Target, the arsenic resistance N-acetyltransferase ArsN2 from Niveibacterium: MNTLSIRRANAQDWPAVAALLARNKLPRDGAEAHIDDFFVATLDGGIIGIAGTEMRGSVALLRSVSIDAAHQNGGLGSRLVRHVLADAAARGVQDIYLLTTGAADYFPRLGFAVARREDVPTALLASAEFQGACPCSAKLMHRRLGNAQAKPRIADAVNT

Starting design, a 64-residue minibinder: SDNDRDLRDLANFIVEALLPNPSPAALEEGLSEFRELSPEDQEKVAAIVRELIAEHRRRQREQQ

Modelled complex:
């Protein structure tokens, strides 16, 4: 029986996380310091996926989304990212960003849109990903997290 | 299709938010996405969620 589980990461996970990142050619720089804000997917106790954030006040950088090659076609990446987004929103993050060189289809479907590199919040410039760990050609993507107090809105789109 | 796979991914996430231990933050994220779907896609997700929950309950009964 194969047991798939998604849970928050901890420091003891780092060796397995680092190995997964290395196999998938993703930067490890700066990630260990934020390991407690990461989530892992495990299959029978073995780590097969990772995603996490660097939280910096009300903004965060989504990083290190990585799935073991044997499991990449099962939607696990989008599920991990959903867990990360939910955690970030619950902790008061209002805007989340990521850098990507690929065209992963699920980031747009999860509400991320391309943003201009010059619009990156200054708080995120301290991240190793902006200090050289990611190529300058990487695209910046952004999502507003749904923590607005926009509860009972009376009007809808009738103002068009 | 890609849309059907996306709906199944959302359904799986919603069930993960409920079982085995409810996570209010994850559930709110899943429901927020759910509410933005068309009524047709909402019905598809709801059906998959019901299927996954029923399967979970069958497995628990069979383990006794």
């Amino acid at each position: 029986m194969n047991t798939l589980s998604i849970r928050r990461a901890n420091a003891q996970d780092w060796p397995a996380v680092a190995a997964l990142l290395a196999r998938n050619k993703l930067p490890r720089d700066g990630a260990e310091a934020h390991i407690d804000d990461f989530f892992v997917a495990t299959l029978d106790g073995g780590i097969i996926g990772i995603a996490g954030t660097e939280m910096r006040g009300s903004v965060a950088l989504l990083r290190s989304v990585s799935i073991d090659a044997a499991h990449q076609n099962g939607g696990l990446g989008s599920r991990l990212v959903r867990h990360v987004l939910a955690d970030a929103a619950a902790r008061g993050v209002q805007d989340i960003y990521l850098l990507t060189t690929g065209a992963a289809d699920y980031f747009p479907r999860l509400g991320f849109a391309v943003a201009r590199r010059e619009d990156v919040p200054t708080a995120l410039l301290a991240s190793a990903e902006f200090q050289g760990a990611c190529p300058c050609s990487a695209k910046l993507m952004h999502r507003r997290l749904g923590n607005a107090q926009a509860k009972p809105r009376i009007a809808d789109a009738v103002n068009t | 299709s890609d849309n059907d796979r996306d709906l199944r991914d959302l359904a799986n996430f919603i069930v993960e938010a409920l079982l085995p231990n409810p996570s209010p933050a994850a559930l709110e994220e899943g429901l927020s996405e759910f509410r933005e779907l068309s009524p047709e896609d909402q019905e598809k997700v709801a059906a998959i969620v019901r299927e996954l929950i029923a399967e979970h309950r069958r497995r628990q009964r069979e383990q006794q």

The site centred on a helical face of the target carrying R79, R82, H83, L85, A86, A89 and A90, bordered by R109, L110 and the strand residue R143. The binder met this arginine-rich surface with its first two helices. All structures and outcomes here reflect computational predictions about the interface, and none was measured experimentally.

## Round 1: A25G

A25G was a large predicted loss for binding relative to the starting design, the initial reference. In the binder's second helix, A25 had grazed the target's A86 and A90, whereas the variant could not be placed reliably. Glycine removes the methyl group and favours helices less, and either effect may have mattered.

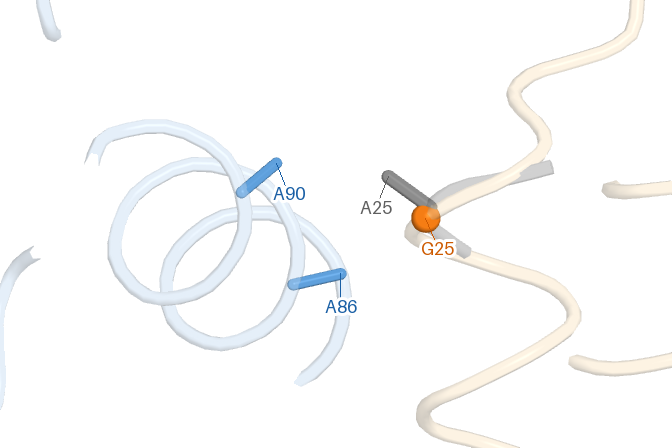
A25G overlaid on the earlier pose near target A86 and A90, with the old side chain gray, the new one orange and target residues blue. In every panel, a dashed line is a polar contact in that particular model; the discussion ignores those that don't recur across predictions.

## Round 2: E33Y

E33Y amounted to a major setback in predicted binding. E33, also in the second helix, had lain against the target's R82 and formed a salt bridge with it. Tyrosine gave no dependable pose, plausibly because its neutral ring could not reproduce that pairing.

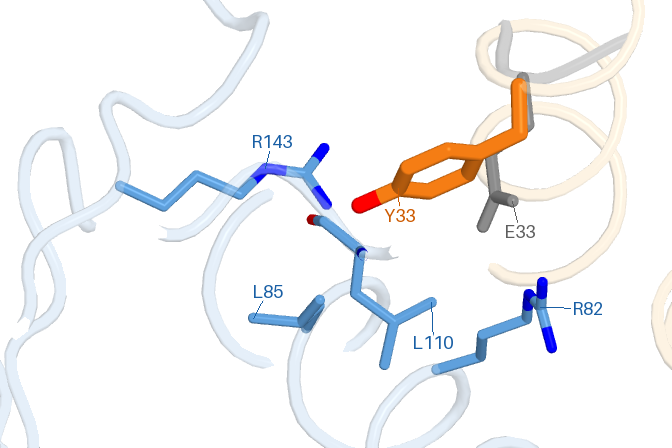
E33Y overlaid on the earlier pose, with target R82, L85, L110 and R143.

## Round 3: A26V

With A26V, the binder likely ranked below the reference. A26, in the second helix, had only brushed the target's A86, and valine left the binding mode uncertain. Branching close to the backbone may have been awkward at this helical position.

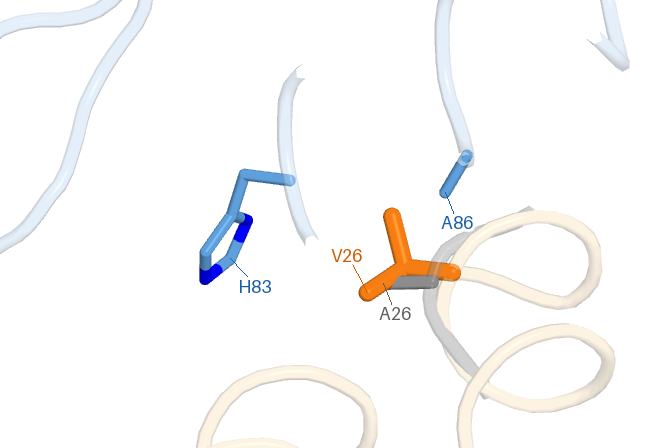
A26V beside target H83 and A86.

## Round 4: N12Q

After N12Q, the predicted affinity was about the same, and the reference was retained. The pose moved, but glutamine rested on the target's R79 as asparagine had. This first-helix position apparently accommodated either length of amide.

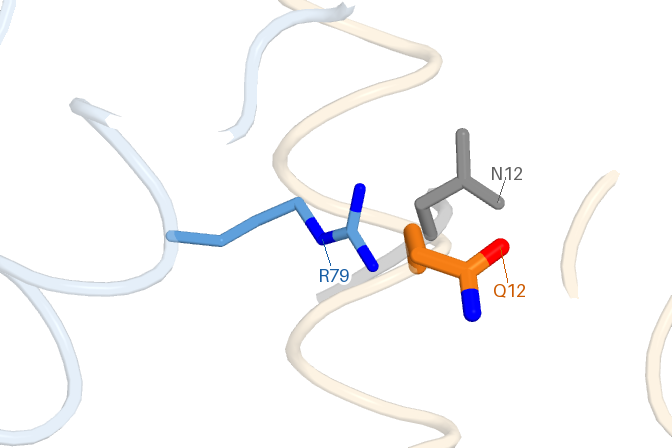
N12Q beside target R79.

## Round 5: E16D

The computed outcome for E16D was essentially even with the reference, which stayed in place. Like E16 in the first helix, aspartate formed a salt bridge with the target's R79 and a hydrogen bond to H83. It also packed against H83, while the binder's E33 lost its packing on R82. Keeping the carboxylate seemed to matter more than its reach.

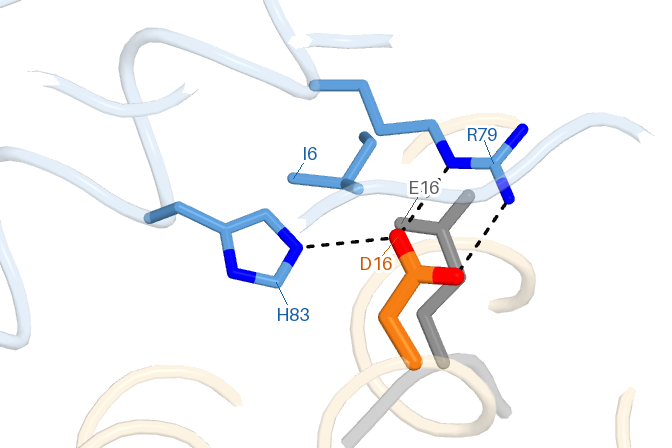
E16D with target I6, R79 and H83.

## Round 6: F13L

The F13L variant was predicted to bind far more loosely. From the first helix, F13 had packed against the target's R82 and H83, but leucine yielded no trustworthy pose. A flat aromatic ring can stack on arginine and histidine, so hydrophobicity alone was probably insufficient.

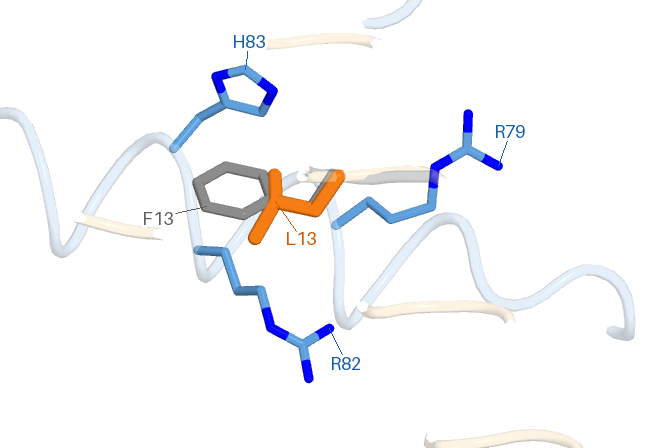
F13L overlaid on the earlier pose, with target R79, R82 and H83.

## Round 7: A25E

A25E was a heavy loss for modelled binding. Alanine's light contact with the target's A86 and A90 gave way to an unresolved binding mode. Those small nonpolar residues offer a carboxylate no partner. Taken with glycine, the result suggested a position suited to a compact, helix-favouring side chain.

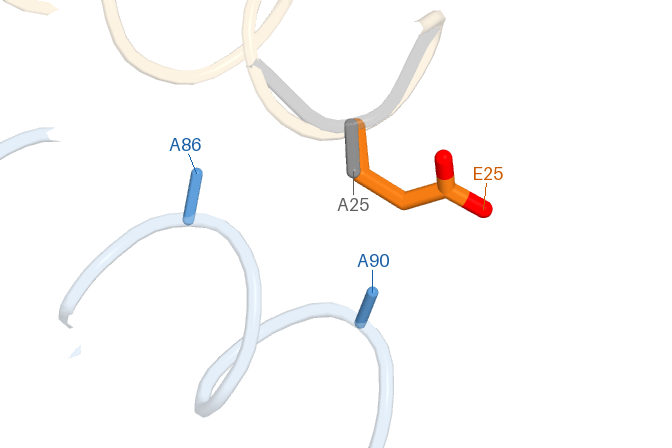
A25E overlaid on the earlier pose, with target A86 and A90.

## Round 8: F13R

F13R represented a severe predicted setback. No credible pose replaced the one in which phenylalanine lay on the target's R82 and H83. Besides removing the ring, the mutation brought positive charge to an already basic surface, a likely further penalty.

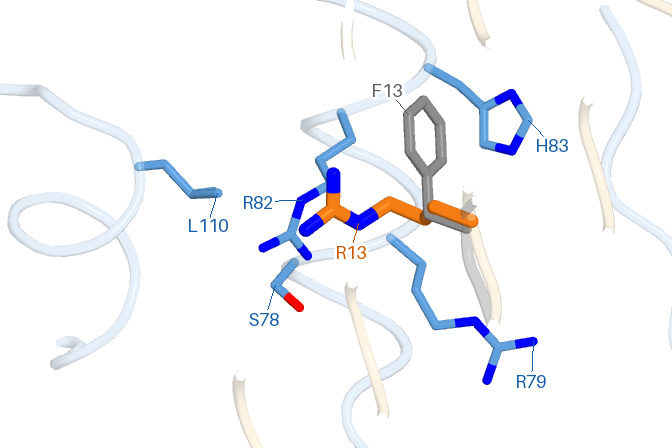
F13R overlaid on the earlier pose, with target S78, R79, R82, H83 and L110.

## Round 9: E16Y

With E16Y, the binder was expected to rank below the reference. Glutamate had engaged the target's R79 and H83, whereas tyrosine produced no well-defined complex. Since aspartate had been tolerated, the missing charge or the added bulk was the probable cause.

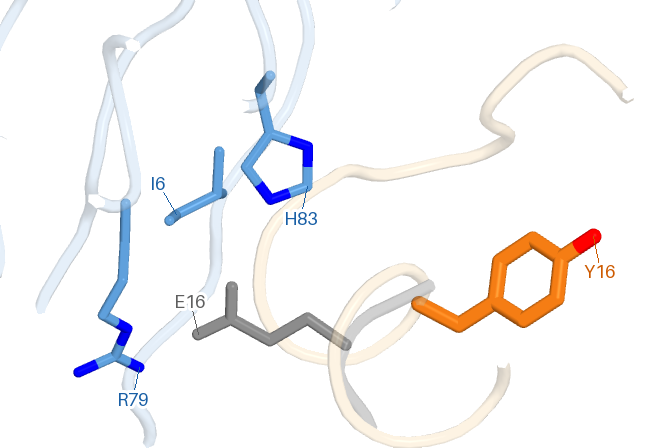
E16Y overlaid with target I6, R79 and H83.

## Round 10: F13Q

After F13Q, the computed affinity was much lower. The ring that had covered the target's R82 and H83 was gone, and the binder's placement was again uncertain. Nonpolar, charged and neutral polar replacements had now fared alike, pointing to a need for the aromatic ring itself.

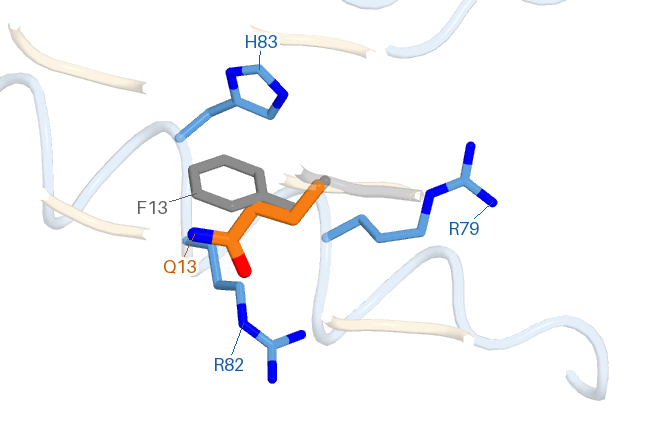
F13Q overlaid on the earlier pose, with target R79, R82 and H83.

## Round 11: E29I

The predicted outcome for E29I was a gain, and the variant became the reference. In the second helix, E29 had touched the target's A86 and formed a salt bridge with R143. Isoleucine gave up that bridge and packed against R82, L85 and A86, suggesting that this pocket rewarded nonpolar contact over charge pairing.

The pose also shifted, which may have contributed. The binder's R5 left the like-charged R109 of the target to pack on G74 and hydrogen-bond to the N73 backbone, and the binder's I14 reached the target's I154. Binder residues D9 and N12 lost their hydrogen bond to S78 and packing on R79, respectively.

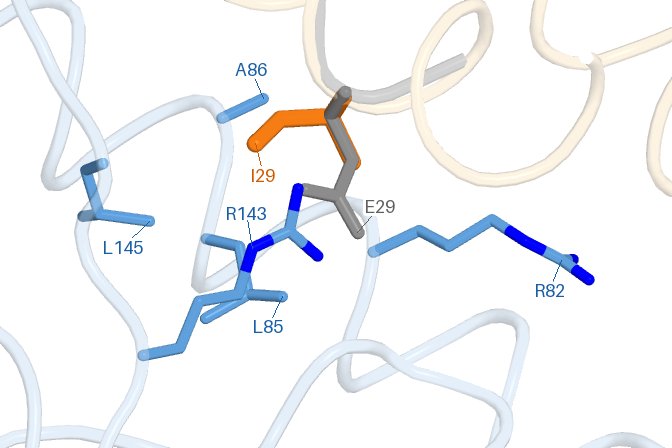
E29I with the old binder overlaid on the new pose, showing target R82, L85, A86, R143 and L145.

## Round 12: I14W

Added to E29I, I14W was predicted to loosen binding. I14, in the first helix, had packed on the target's I154, but tryptophan made no consistent contact. The binder's L31 also lost I154, and its R5 lost N73 and G74. The indole may have been too bulky for that arrangement.

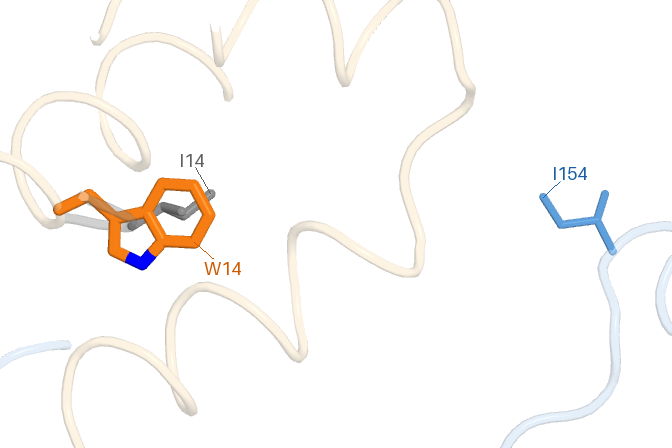
I14W with target I154.

## Round 13: A26M

A26M was a large predicted gain for binding, and it joined E29I in the reference. Where alanine had scarcely reached the target's A86, methionine packed against both H83 and A86. Its long, flexible, unbranched chain probably reached a surface that valine could not.

In the adjusted pose, the binder's E16 gained a hydrogen bond to H83, and A25 exchanged packing on A89 for A86. The contacts of R5 with the target's G74 and of I14 with I154 disappeared, so neither seemed essential.

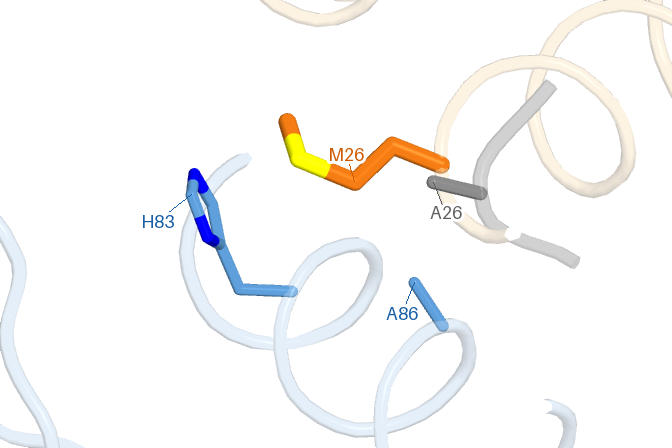
A26M beside target H83 and A86.

## Round 14: A25V

A25V proved a large setback in predicted binding against the E29I+A26M reference. Valine kept alanine's packing on the target's A86 and A90 and added A89, while the pose shifted. The contacts alone did not explain the decline. With glycine and glutamate also disfavoured, alanine's size and helical preference may have suited this close approach of helices.

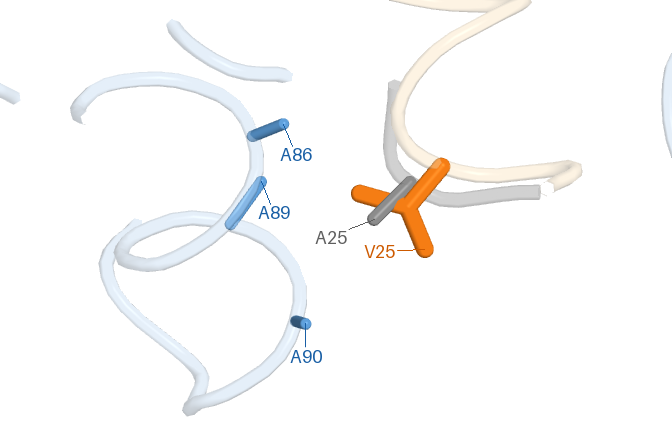
A25V with target A86, A89 and A90.

## Round 15: D6E

With D6E, the binder likely ranked far below the reference. Both acids packed on the target's R109 from the first helix and formed a salt bridge with it, so the contacts offered no explanation. The pose did move, perhaps to accommodate the longer side chain.

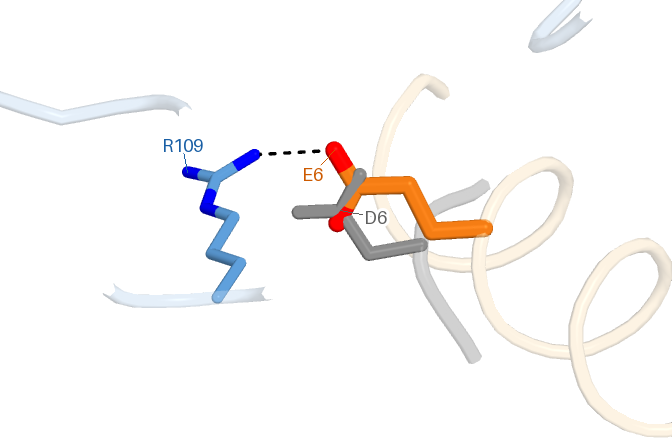
D6E beside target R109.

## Round 16: E33D

After E33D, the modelled affinity was much lower. E33 had by now formed salt bridges with the target's R82 and R143 while packing on both and on L110. Aspartate kept the bridges but lost the packing, and in the shifted pose the binder's I29 lost its backbone hydrogen bond to R143. Together with tyrosine, this suggested a need for both glutamate's charge and its length.

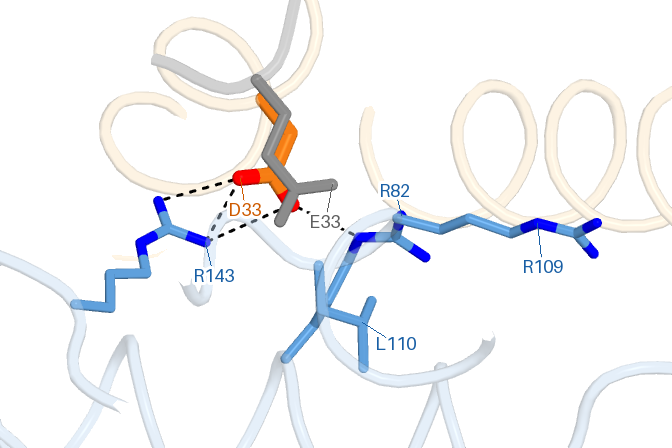
E33D with target R82, R109, L110 and R143.

## The final design and its interface

The best design was E29I+A26M, which had a confidently modelled interface and was predicted to bind far better than the starting design.

Final sequence: SDNDRDLRDLANFIVEALLPNPSPAMLEIGLSEFRELSPEDQEKVAAIVRELIAEHRRRQREQQ

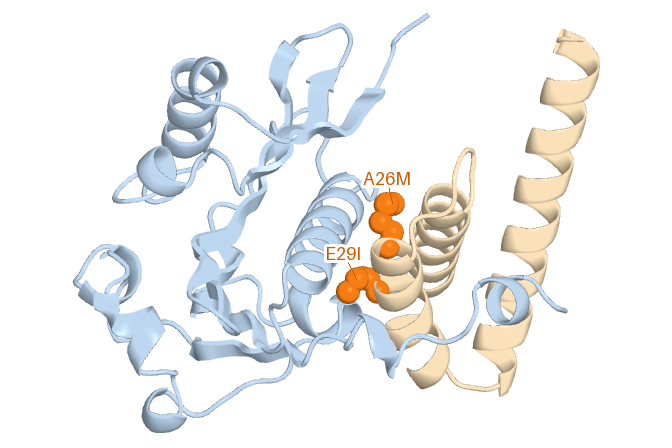
The whole final complex, with the target pale blue, the binder pale orange and the side chains that differ from the start as orange spheres.

The predictions favoured a nonpolar core on the binder, edged by acids. In the core, they favoured aromatic F13 against the target's R82, long and flexible M26 over H83 and A86, hydrophobic I29 against R82, L85 and A86, and small A25 facing A86 and A90. At the edges, they favoured aspartate at binder position 6 for the target's R109, either acid at 16 for R79 and H83, and glutamate at 33 for R82, R143 and L110. The binder's S32 and I29 backbone added hydrogen bonds to R143.

The predictions weighed against removing the ring at binder position 13, replacing alanine at 25, and introducing tryptophan at 14, valine at 26 or tyrosine at 16 or 33. They also disfavoured changing the length of the acid at 6 or 33, even when the salt bridges survived.